Side-chain edits in a nanobody designed against the Doc toxin

The target was the bacterial Doc toxin (death on curing protein).

Target sequence: MIKIIWTEPAISDLEKIRSYIAQDSEVYAAALILELFQSVDQLEHFPQSGRIVPELNQEDTREVIVGNYRVIYDFIDLKIRILGILHGAQNFQISRLR

Starting nanobody, numbered sequentially along the chain: EVQLVESGGGLVQPGGSLRLSCAASDYTFRFDIMGWYRQAPGKGREFVAAISRDGSTAYADSVKGRFTISRDNSKNTVYLQMNSLRAEDTAVYYCAAVDIVRGPRIYWGQGTQVTVSS

Predicted starting complex, target first:
Amino acid sequence: MIKIIWTEPAISDLEKIRSYIAQDSEVYAAALILELFQSVDQLEHFPQSGRIVPELNQEDTREVIVGNYRVIYDFIDLKIRILGILHGAQNFQISRLR
Amino acid sequence: EVQLVESGGGLVQPGGSLRLSCAASDYTFRFDIMGWYRQAPGKGREFVAAISRDGSTAYADSVKGRFTISRDNSKNTVYLQMNSLRAEDTAVYYCAAVDIVRGPRIYWGQGTQVTVSS
Repeated sequence: MIKIIWTEPAISDLEKIRSYIAQDSEVYAAALILELFQSVDQLEHFPQSGRIVPELNQEDTREVIVGNYRVIYDFIDLKIRILGILHGAQNFQISRLR
Repeated sequence: EVQLVESGGGLVQPGGSLRLSCAASDYTFRFDIMGWYRQAPGKGREFVAAISRDGSTAYADSVKGRFTISRDNSKNTVYLQMNSLRAEDTAVYYCAAVDIVRGPRIYWGQGTQVTVSS
């Protein structure tokens, strides 16, 4: 049974994205949030469906693309940890993992 | 613990209309975002429409101008008014809802069949 765990950095990223979009980008806010959650939910069934994060080149750290955002996760010991949500131009830094 | 229950699906002719409803089982549960996805046989689940708690909406390009999403926050219910239906709208329609505050989680309904056939 695969468990999805949202890390504190990822929850913070989600709140920033929700807050930013809700101000003046509301046309896409609801759709983007739904797509983020739908994509994460599907990882329970397809945990290795994301591509390996190119910055890291580590087999167990992967990403799925949702709109212009990268949802960074790892899959270790039947657990999926959502590590962060980055705009596509941003580089992922391991230091963001608390 | 909370369940989403869809209704309003059925068989309709091309050009016809249907109105889908989706109600949460717990009236005190408040979702940040509610919406609709659909899945045709042999295809992945595709986004249709979404609505935030403040009423902001978004639509897939394939349904803009034909479908209207709305919600009644007092009943924890989301609606999808579907007009000018086409054969390609045939799918199982799923209600979705997101609660960010109580813990990041998406909830799904069981689905309601919409069939557009002459």

All structures and binding effects described here were predicted by computation, and none was measured.

The first trial put alanine in place of both Ser56 and Thr57 in the binder's CDR2. Ser56 had rested against target Glu26, and Thr57 had grazed target Val27. Predicted binding was stronger, and this design became the parent. Ala56 lay against both target residues, and framework Phe47 gained contact with target Leu34. A methyl group may suit the nonpolar Val27 better than a hydroxyl, although either edit could have contributed.

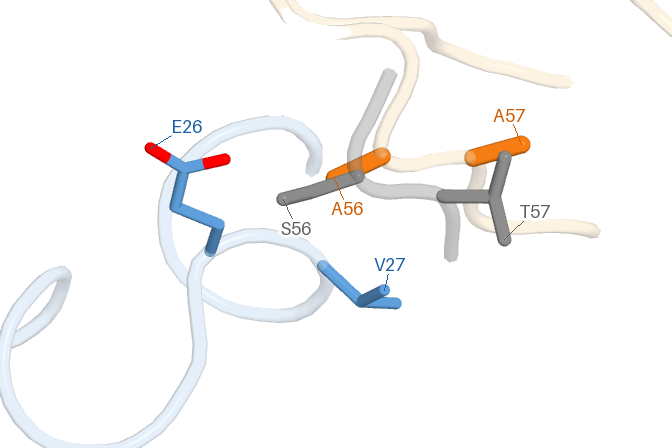
Alanine in place of Ser56 and Thr57, with old side chains gray, new ones orange, and target Glu26 and Val27 blue. In every panel, a dashed line is a polar contact in that particular model; the discussion ignores those that don't recur across predictions.

The second trial placed phenylalanine at CDR2 Ile51, which had skimmed target Ala30, and alanine at CDR3 Ile106, which had leaned on target Phe37 and Asp41. Predicted affinity was lower, and the parent was kept. The binder could not be placed reliably. Losing hydrophobic surface beside Phe37 and crowding CDR2 were both plausible causes.

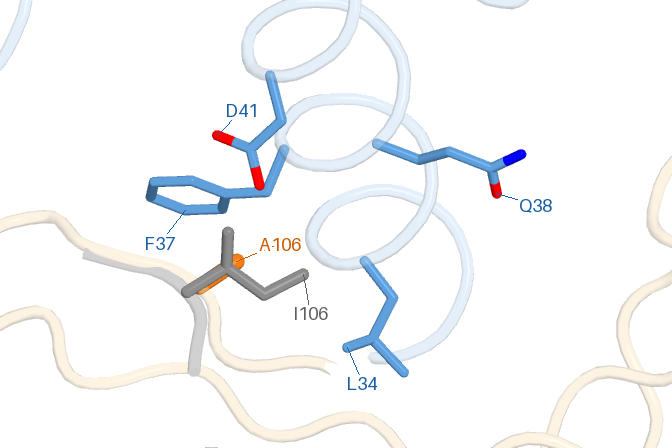
Alanine in place of Ile106, near target Leu34, Phe37, Gln38 and Asp41.

Next came threonine in place of Ala57 and lysine in place of CDR3 Arg105, residues that had only brushed target Val27 and Phe37, respectively. The pair was predicted to weaken binding and was dropped. Both contacts stayed marginal, and binder Phe47 gained contact with target Ala31, so the interface offered no clear explanation.

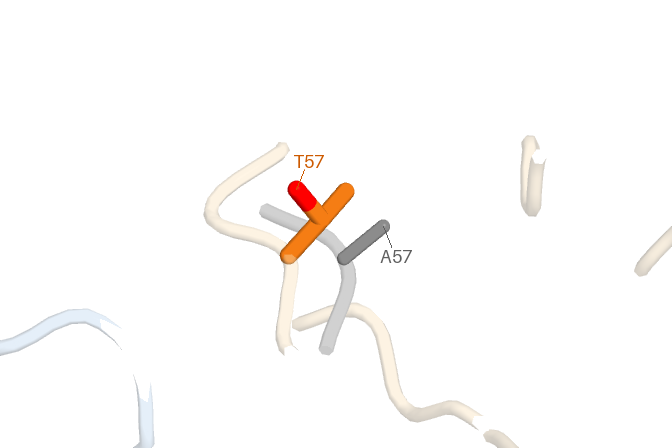
Threonine in place of Ala57, with no target residue close enough to draw.

The fourth trial introduced valine in place of the binder's CDR1 Ile33 and glutamate in place of CDR2 Asp54. The isoleucine had sat against Ala30, Ile33 and Leu34 on a target helix, while the aspartate lay near the like-charged target Glu26. By the model, this design was more likely to bind, and it became the parent. Val33 kept the same partners, binder Val98 gained contact with target Ile33, and Glu54 remained near Glu26. Since the charge mismatch persisted, a closer fit around the smaller valine was one possible reason.

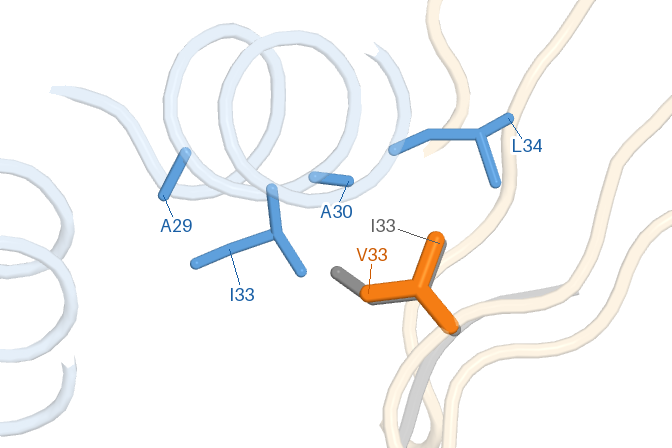
Valine in place of binder Ile33, beside target Ala29, Ala30, Ile33 and Leu34.

In CDR3, glutamate was then tried in place of Asp99, which had no lasting target contact, and glycine in place of Arg105, at the edge of target Phe37. Predicted binding improved, and both edits were carried forward. Each new residue only grazed Phe37, while binder Val33 and Ala50 lost contact with target Leu34 and Ala30, respectively. These contacts did not explain the gain, though glycine may have eased the loop's conformation.

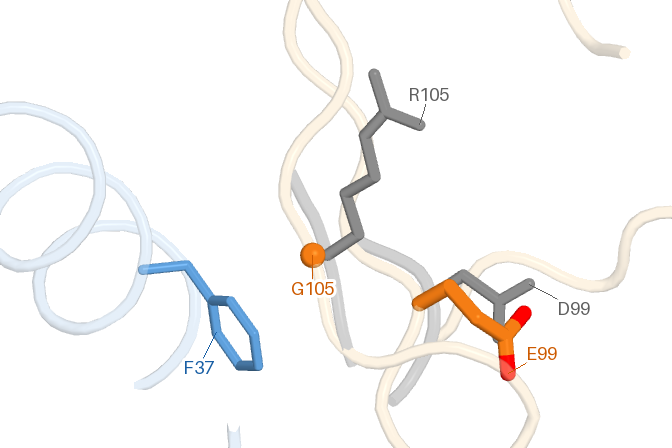
Glycine in place of Arg105 and glutamate in place of Asp99, near target Phe37.

The sixth trial put serine in place of Thr28 and tyrosine in place of Phe29, CDR1 residues without a consistent target partner. Predicted binding was essentially unchanged, and the parent was retained. The new residues did not engage the target either, suggesting that these conservative edits lay outside the binding surface.

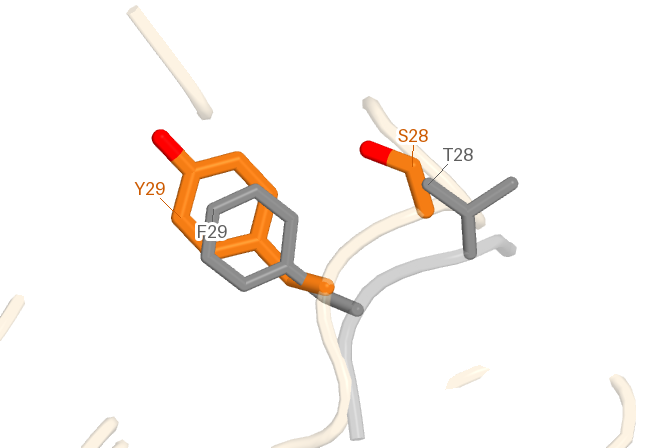
Serine in place of Thr28 and tyrosine in place of Phe29, with no target residue near enough to show.

The seventh trial combined isoleucine in place of CDR2 Ser52 with tyrosine in place of CDR3 Pro104. The serine had scarcely reached target Ala30, whereas the proline had nestled against target Trp6, Ile11 and Phe37. Predicted affinity was far lower, and neither edit was kept. Ile52 met target Glu26 and Ala30, but Tyr104 held no stable contact, and binder Val98 lost target Ile33 and Leu34. The compact proline ring probably fitted its hydrophobic patch in a way that tyrosine could not.

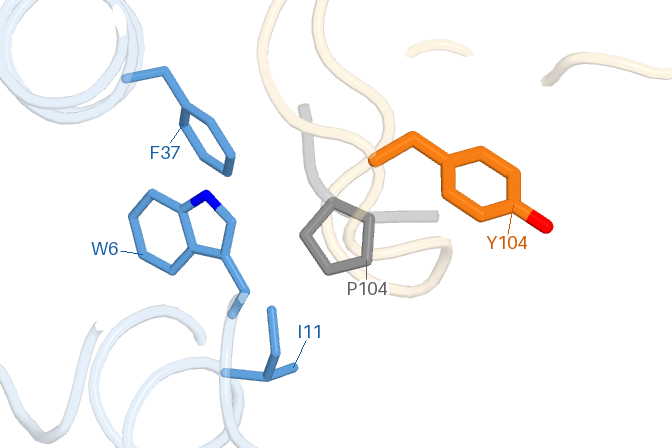
Tyrosine in place of Pro104, with target Trp6, Ile11 and Phe37.

Leucine in place of CDR1 Asp32 was next paired with lysine in place of CDR2 Ala50. The aspartate had formed a salt bridge with target Arg18, and the alanine had touched target Leu34. The edits were predicted to weaken binding greatly and were discarded. No dependable pose emerged. The cause could have been removal of the salt bridge, a long charged chain forced against a nonpolar helix face, or both.

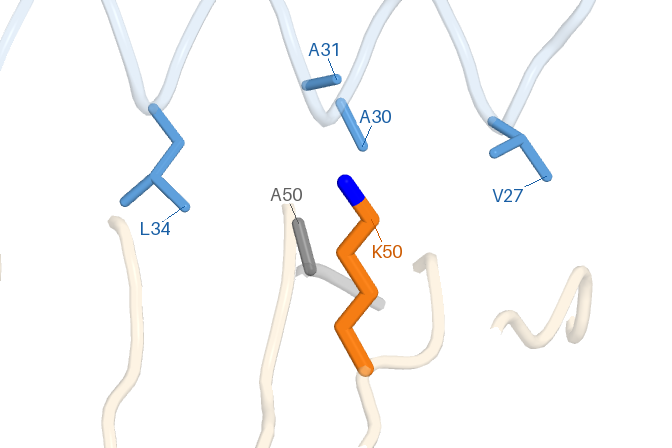
Lysine in place of Ala50, near target Val27, Ala30, Ala31 and Leu34.

The ninth trial put arginine in place of Ala56, which lay against target Glu26 and Val27, and tyrosine in place of Gly105, which skirted target Phe37. Predicted binding was much weaker, so the parent stood. Arg56 only brushed the alanine's partners, and Tyr105 added no firm contact. Binder Phe47 and Ile106 also lost target Leu34 and Gln38, respectively. Added bulk at either site may have unsettled the fit.

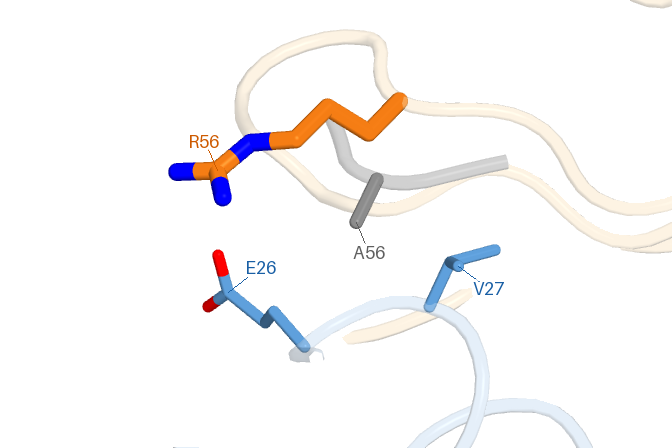
Arginine in place of Ala56, beside target Glu26 and Val27.

The tenth trial used lysine in place of Ala56, beside target Glu26 and Val27, and glutamine in place of Ile106, which contacted target Phe37, Gln38 and Asp41. By the model, this design was far less likely to bind, and it was set aside. Lys56 formed a salt bridge with target Asp24. Gln106 stayed against Phe37 and hydrogen-bonded to its backbone but lost the other partners, and framework Trp108 lost its hydrogen bond to Asp41. The new polar interactions apparently did not repay those given up.

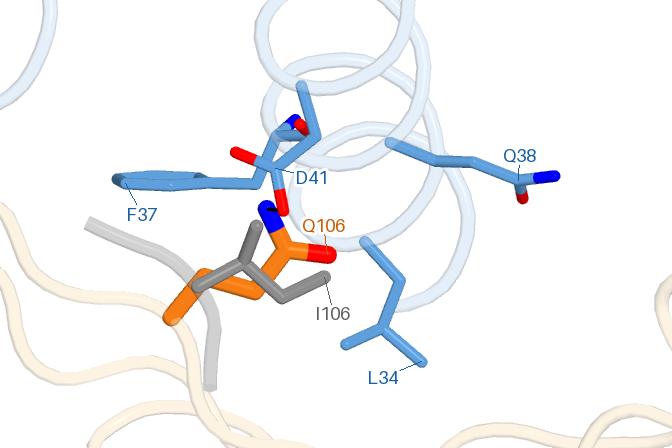
Glutamine in place of Ile106, with target Leu34, Phe37, Gln38 and Asp41.

Methionine in place of CDR3 Ile100 was then combined with aspartate in place of Gly105. The isoleucine had reached target Leu14, Arg18, Ile33 and Phe37, while the glycine had only skimmed Phe37. Predicted affinity was about the same, and the parent remained. Met100 preserved the isoleucine's contacts and Asp105 stayed peripheral, suggesting that a flexible hydrophobic chain could fill the same space at position 100.

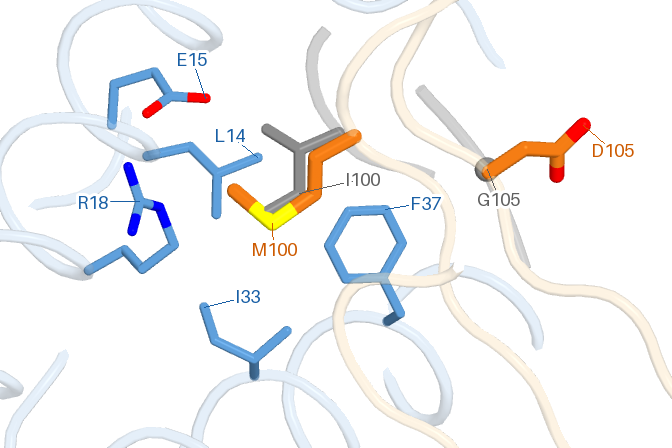
Methionine in place of Ile100 and aspartate in place of Gly105, with target Leu14, Glu15, Arg18, Ile33 and Phe37.

The twelfth trial put arginine in place of Ala56, next to target Glu26 and Val27, and alanine in place of Pro104, which sat on target Trp6, Ile11 and Phe37. Predicted affinity was much lower, and the parent was kept. Arg56 formed a salt bridge with Glu26 but lost Val27, Ala104 kept the proline's partners, and binder Phe47 and Val98 both came away from target Leu34. These shifts explained the result only in part, and the loop may also have depended on proline's rigidity.

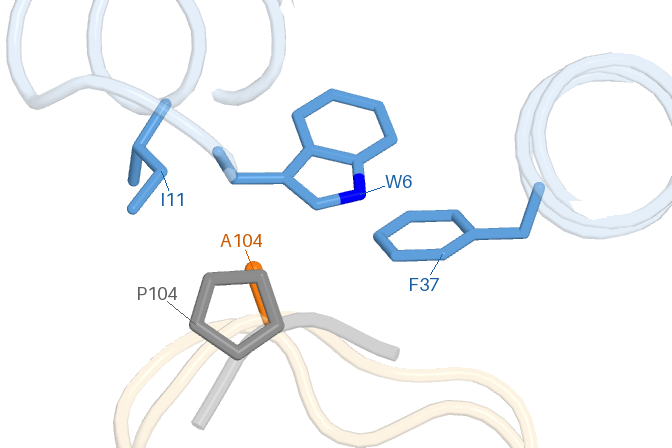
Alanine in place of Pro104, with target Trp6, Ile11 and Phe37.

Leucine in place of Ile100 came next, with tyrosine in place of Gly105. The isoleucine had lain among target Leu14, Arg18, Ile33 and Phe37, and the glycine at the rim of Phe37. Predicted binding was sharply reduced, and the edits were dropped. Leu100 retained only Phe37, which Tyr105 merely grazed. Leucine's different branching may have fitted poorly between the target helices, but Tyr105, also present in the ninth trial, could have been responsible too.

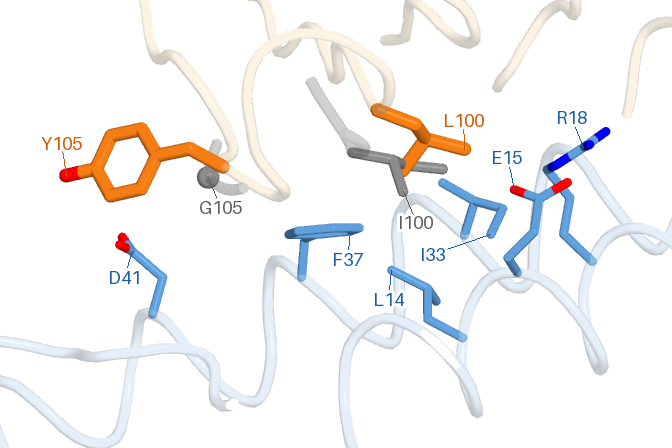
Leucine in place of Ile100 and tyrosine in place of Gly105, with target Leu14, Glu15, Arg18, Ile33, Phe37 and Asp41.

The fourteenth trial introduced methionine in place of Ala50, which rested on target Leu34, and isoleucine in place of Gly105, which scarcely met target Phe37. Predicted binding was far weaker, leaving the parent unchanged. The model found no convincing placement. As with lysine earlier, position 50 may have lacked room for a long side chain, though the loss of glycine could also have mattered.

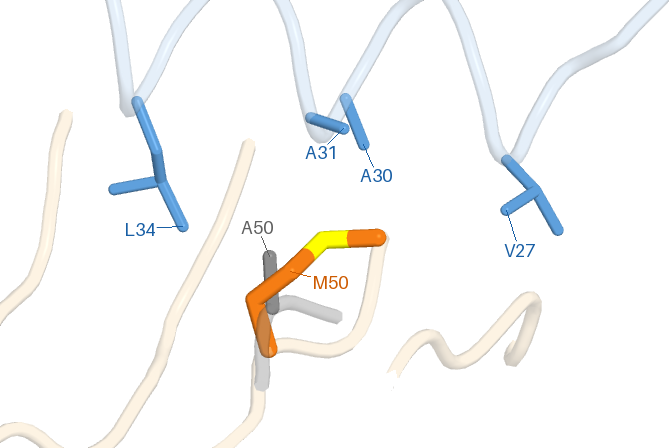
Methionine in place of Ala50, near target Val27, Ala30, Ala31 and Leu34.

Serine in place of CDR1 Gly35 was then paired with alanine in place of Glu99. The old residues had only skimmed target Leu34 and Phe37, respectively. The pair was predicted to strengthen binding, and this design became the parent. Ser35 settled against Leu34 and binder Val33 regained it, while framework Tyr37 and Phe47 lost it. Tyr37 moved its hydrogen bond from target Glu35 to Gln38, and Ala99 stayed marginal. Serine may have filled a small gap, although removing the charge at position 99 could have helped as well.

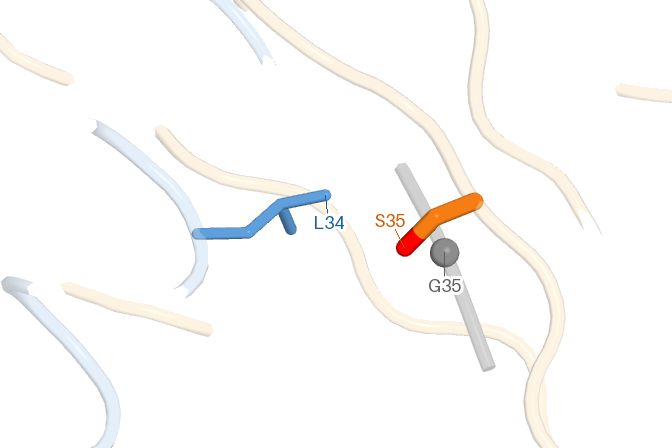
Serine in place of Gly35, beside target Leu34.

The sixteenth trial put methionine in place of CDR3 Val98, which touched target Ile33 and Phe37, and leucine in place of Pro104, which touched target Trp6, Ile11 and Phe37. Predicted affinity fell steeply, and both edits were discarded. The pose was too uncertain to read. Both replacements were hydrophobic, so size or loop shape seemed a likelier cause than polarity.

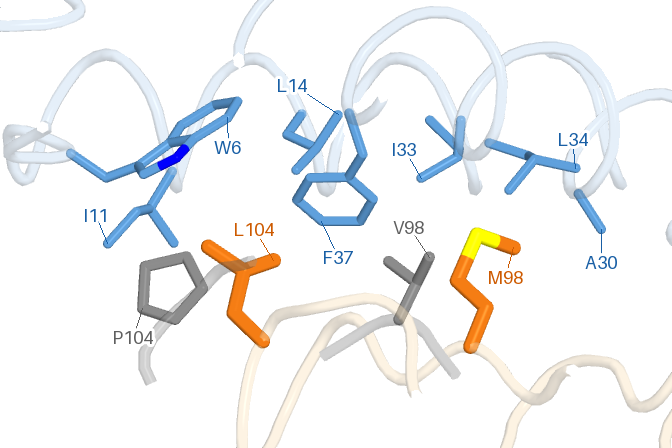
Leucine in place of Pro104 and methionine in place of Val98, with target Trp6, Ile11, Leu14, Ala30, Ile33, Leu34 and Phe37.

Alanine in place of Val98 was next tried with proline in place of Ile100. Both old residues had contacted target Ile33 and Phe37, and the isoleucine also reached target Leu14, Glu15 and Arg18. By the model, this design was much less likely to bind, and the parent stood. No trustworthy complex was obtained. The edits probably removed hydrophobic surface from the heart of the interface, and proline may have distorted the loop.

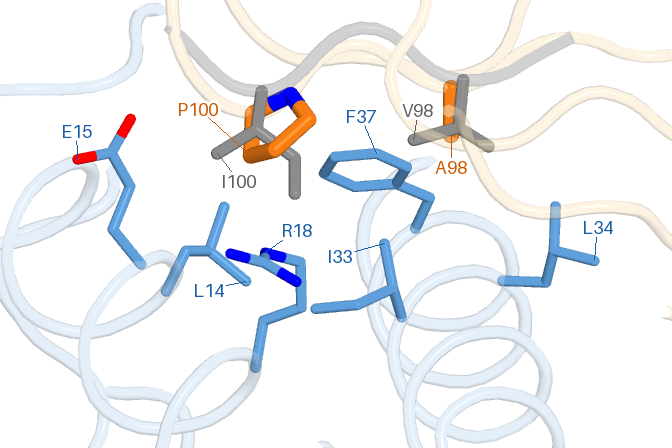
Proline in place of Ile100 and alanine in place of Val98, with target Leu14, Glu15, Arg18, Ile33, Leu34 and Phe37.

The eighteenth trial used phenylalanine in place of Ala56, then touching target Glu26, and aspartate in place of Ile106, which lay on target Phe37 and Gln38. Predicted binding was greatly reduced, and the edits were not kept. The binder adopted a different pose, with Phe56 against target Leu34, Phe37, Gln38 and Asp41, and Asp106 touching target Val27 and hydrogen-bonding to target Ser25. A charge beside Phe37 may have disfavored the old arrangement while the new aromatic ring took over that surface.

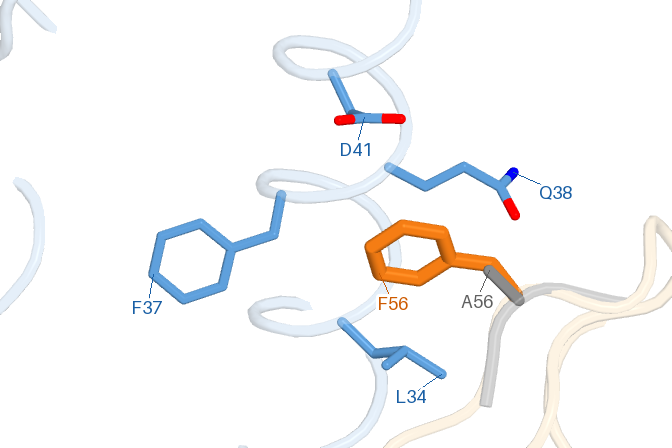
Phenylalanine in place of Ala56, with the old binder laid onto the new pose, near target Leu34, Phe37, Gln38 and Asp41.

The best design overall came from the fifteenth trial, with far stronger predicted binding than the starting nanobody and a confidently modelled interface. It differed from the start at Val33, Ser35, Glu54, Ala56, Ala57, Ala99 and Gly105.

Final sequence: EVQLVESGGGLVQPGGSLRLSCAASDYTFRFDVMSWYRQAPGKGREFVAAISREGAAAYADSVKGRFTISRDNSKNTVYLQMNSLRAEDTAVYYCAAVAIVRGPGIYWGQGTQVTVSS

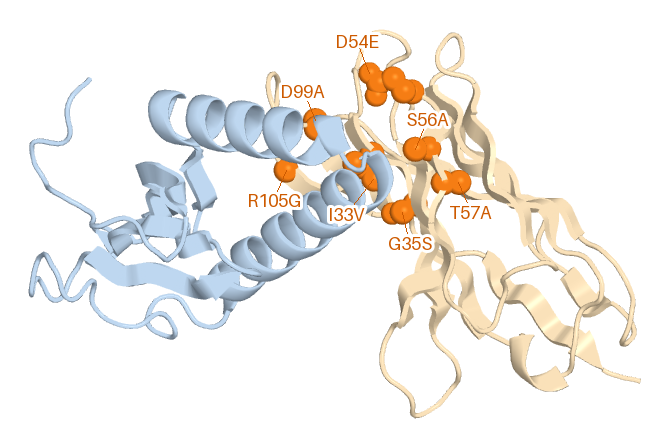
The whole final complex, with the target pale blue, the binder pale orange, and side chains that differ from the start as orange spheres.

The predictions favored a binder that covered the target's hydrophobic helix face, at Ala30, Ile33, Leu34 and Phe37, with closely fitting side chains. Because edits always came in pairs, the preference at each position remained an inference. In CDR3, Val98, Ile100, Pro104 and Ile106 surrounded target Phe37, with the proline also reaching target Trp6 and Ile11. Among the replacements tried at these positions, only methionine at 100 was tolerated. Elsewhere the model preferred small residues: valine at binder position 33, serine at 35, alanine at 50 and 56, and glycine at 105, where aspartate was also accepted. Framework Tyr37 and Trp108 completed the interface at target Gln38.

Predicted binding was weaker in designs with long or bulky side chains at binder positions 50 and 56, tyrosine or isoleucine at 105, a small or polar residue at 106, or any tested replacement of Val98 or Pro104. New salt bridges from position 56 did not rescue such designs, whereas the best design tolerated like charges near target Glu15, Arg18 and Glu26. On this surface, the predictions appeared to favor a snug nonpolar fit over added charge pairing.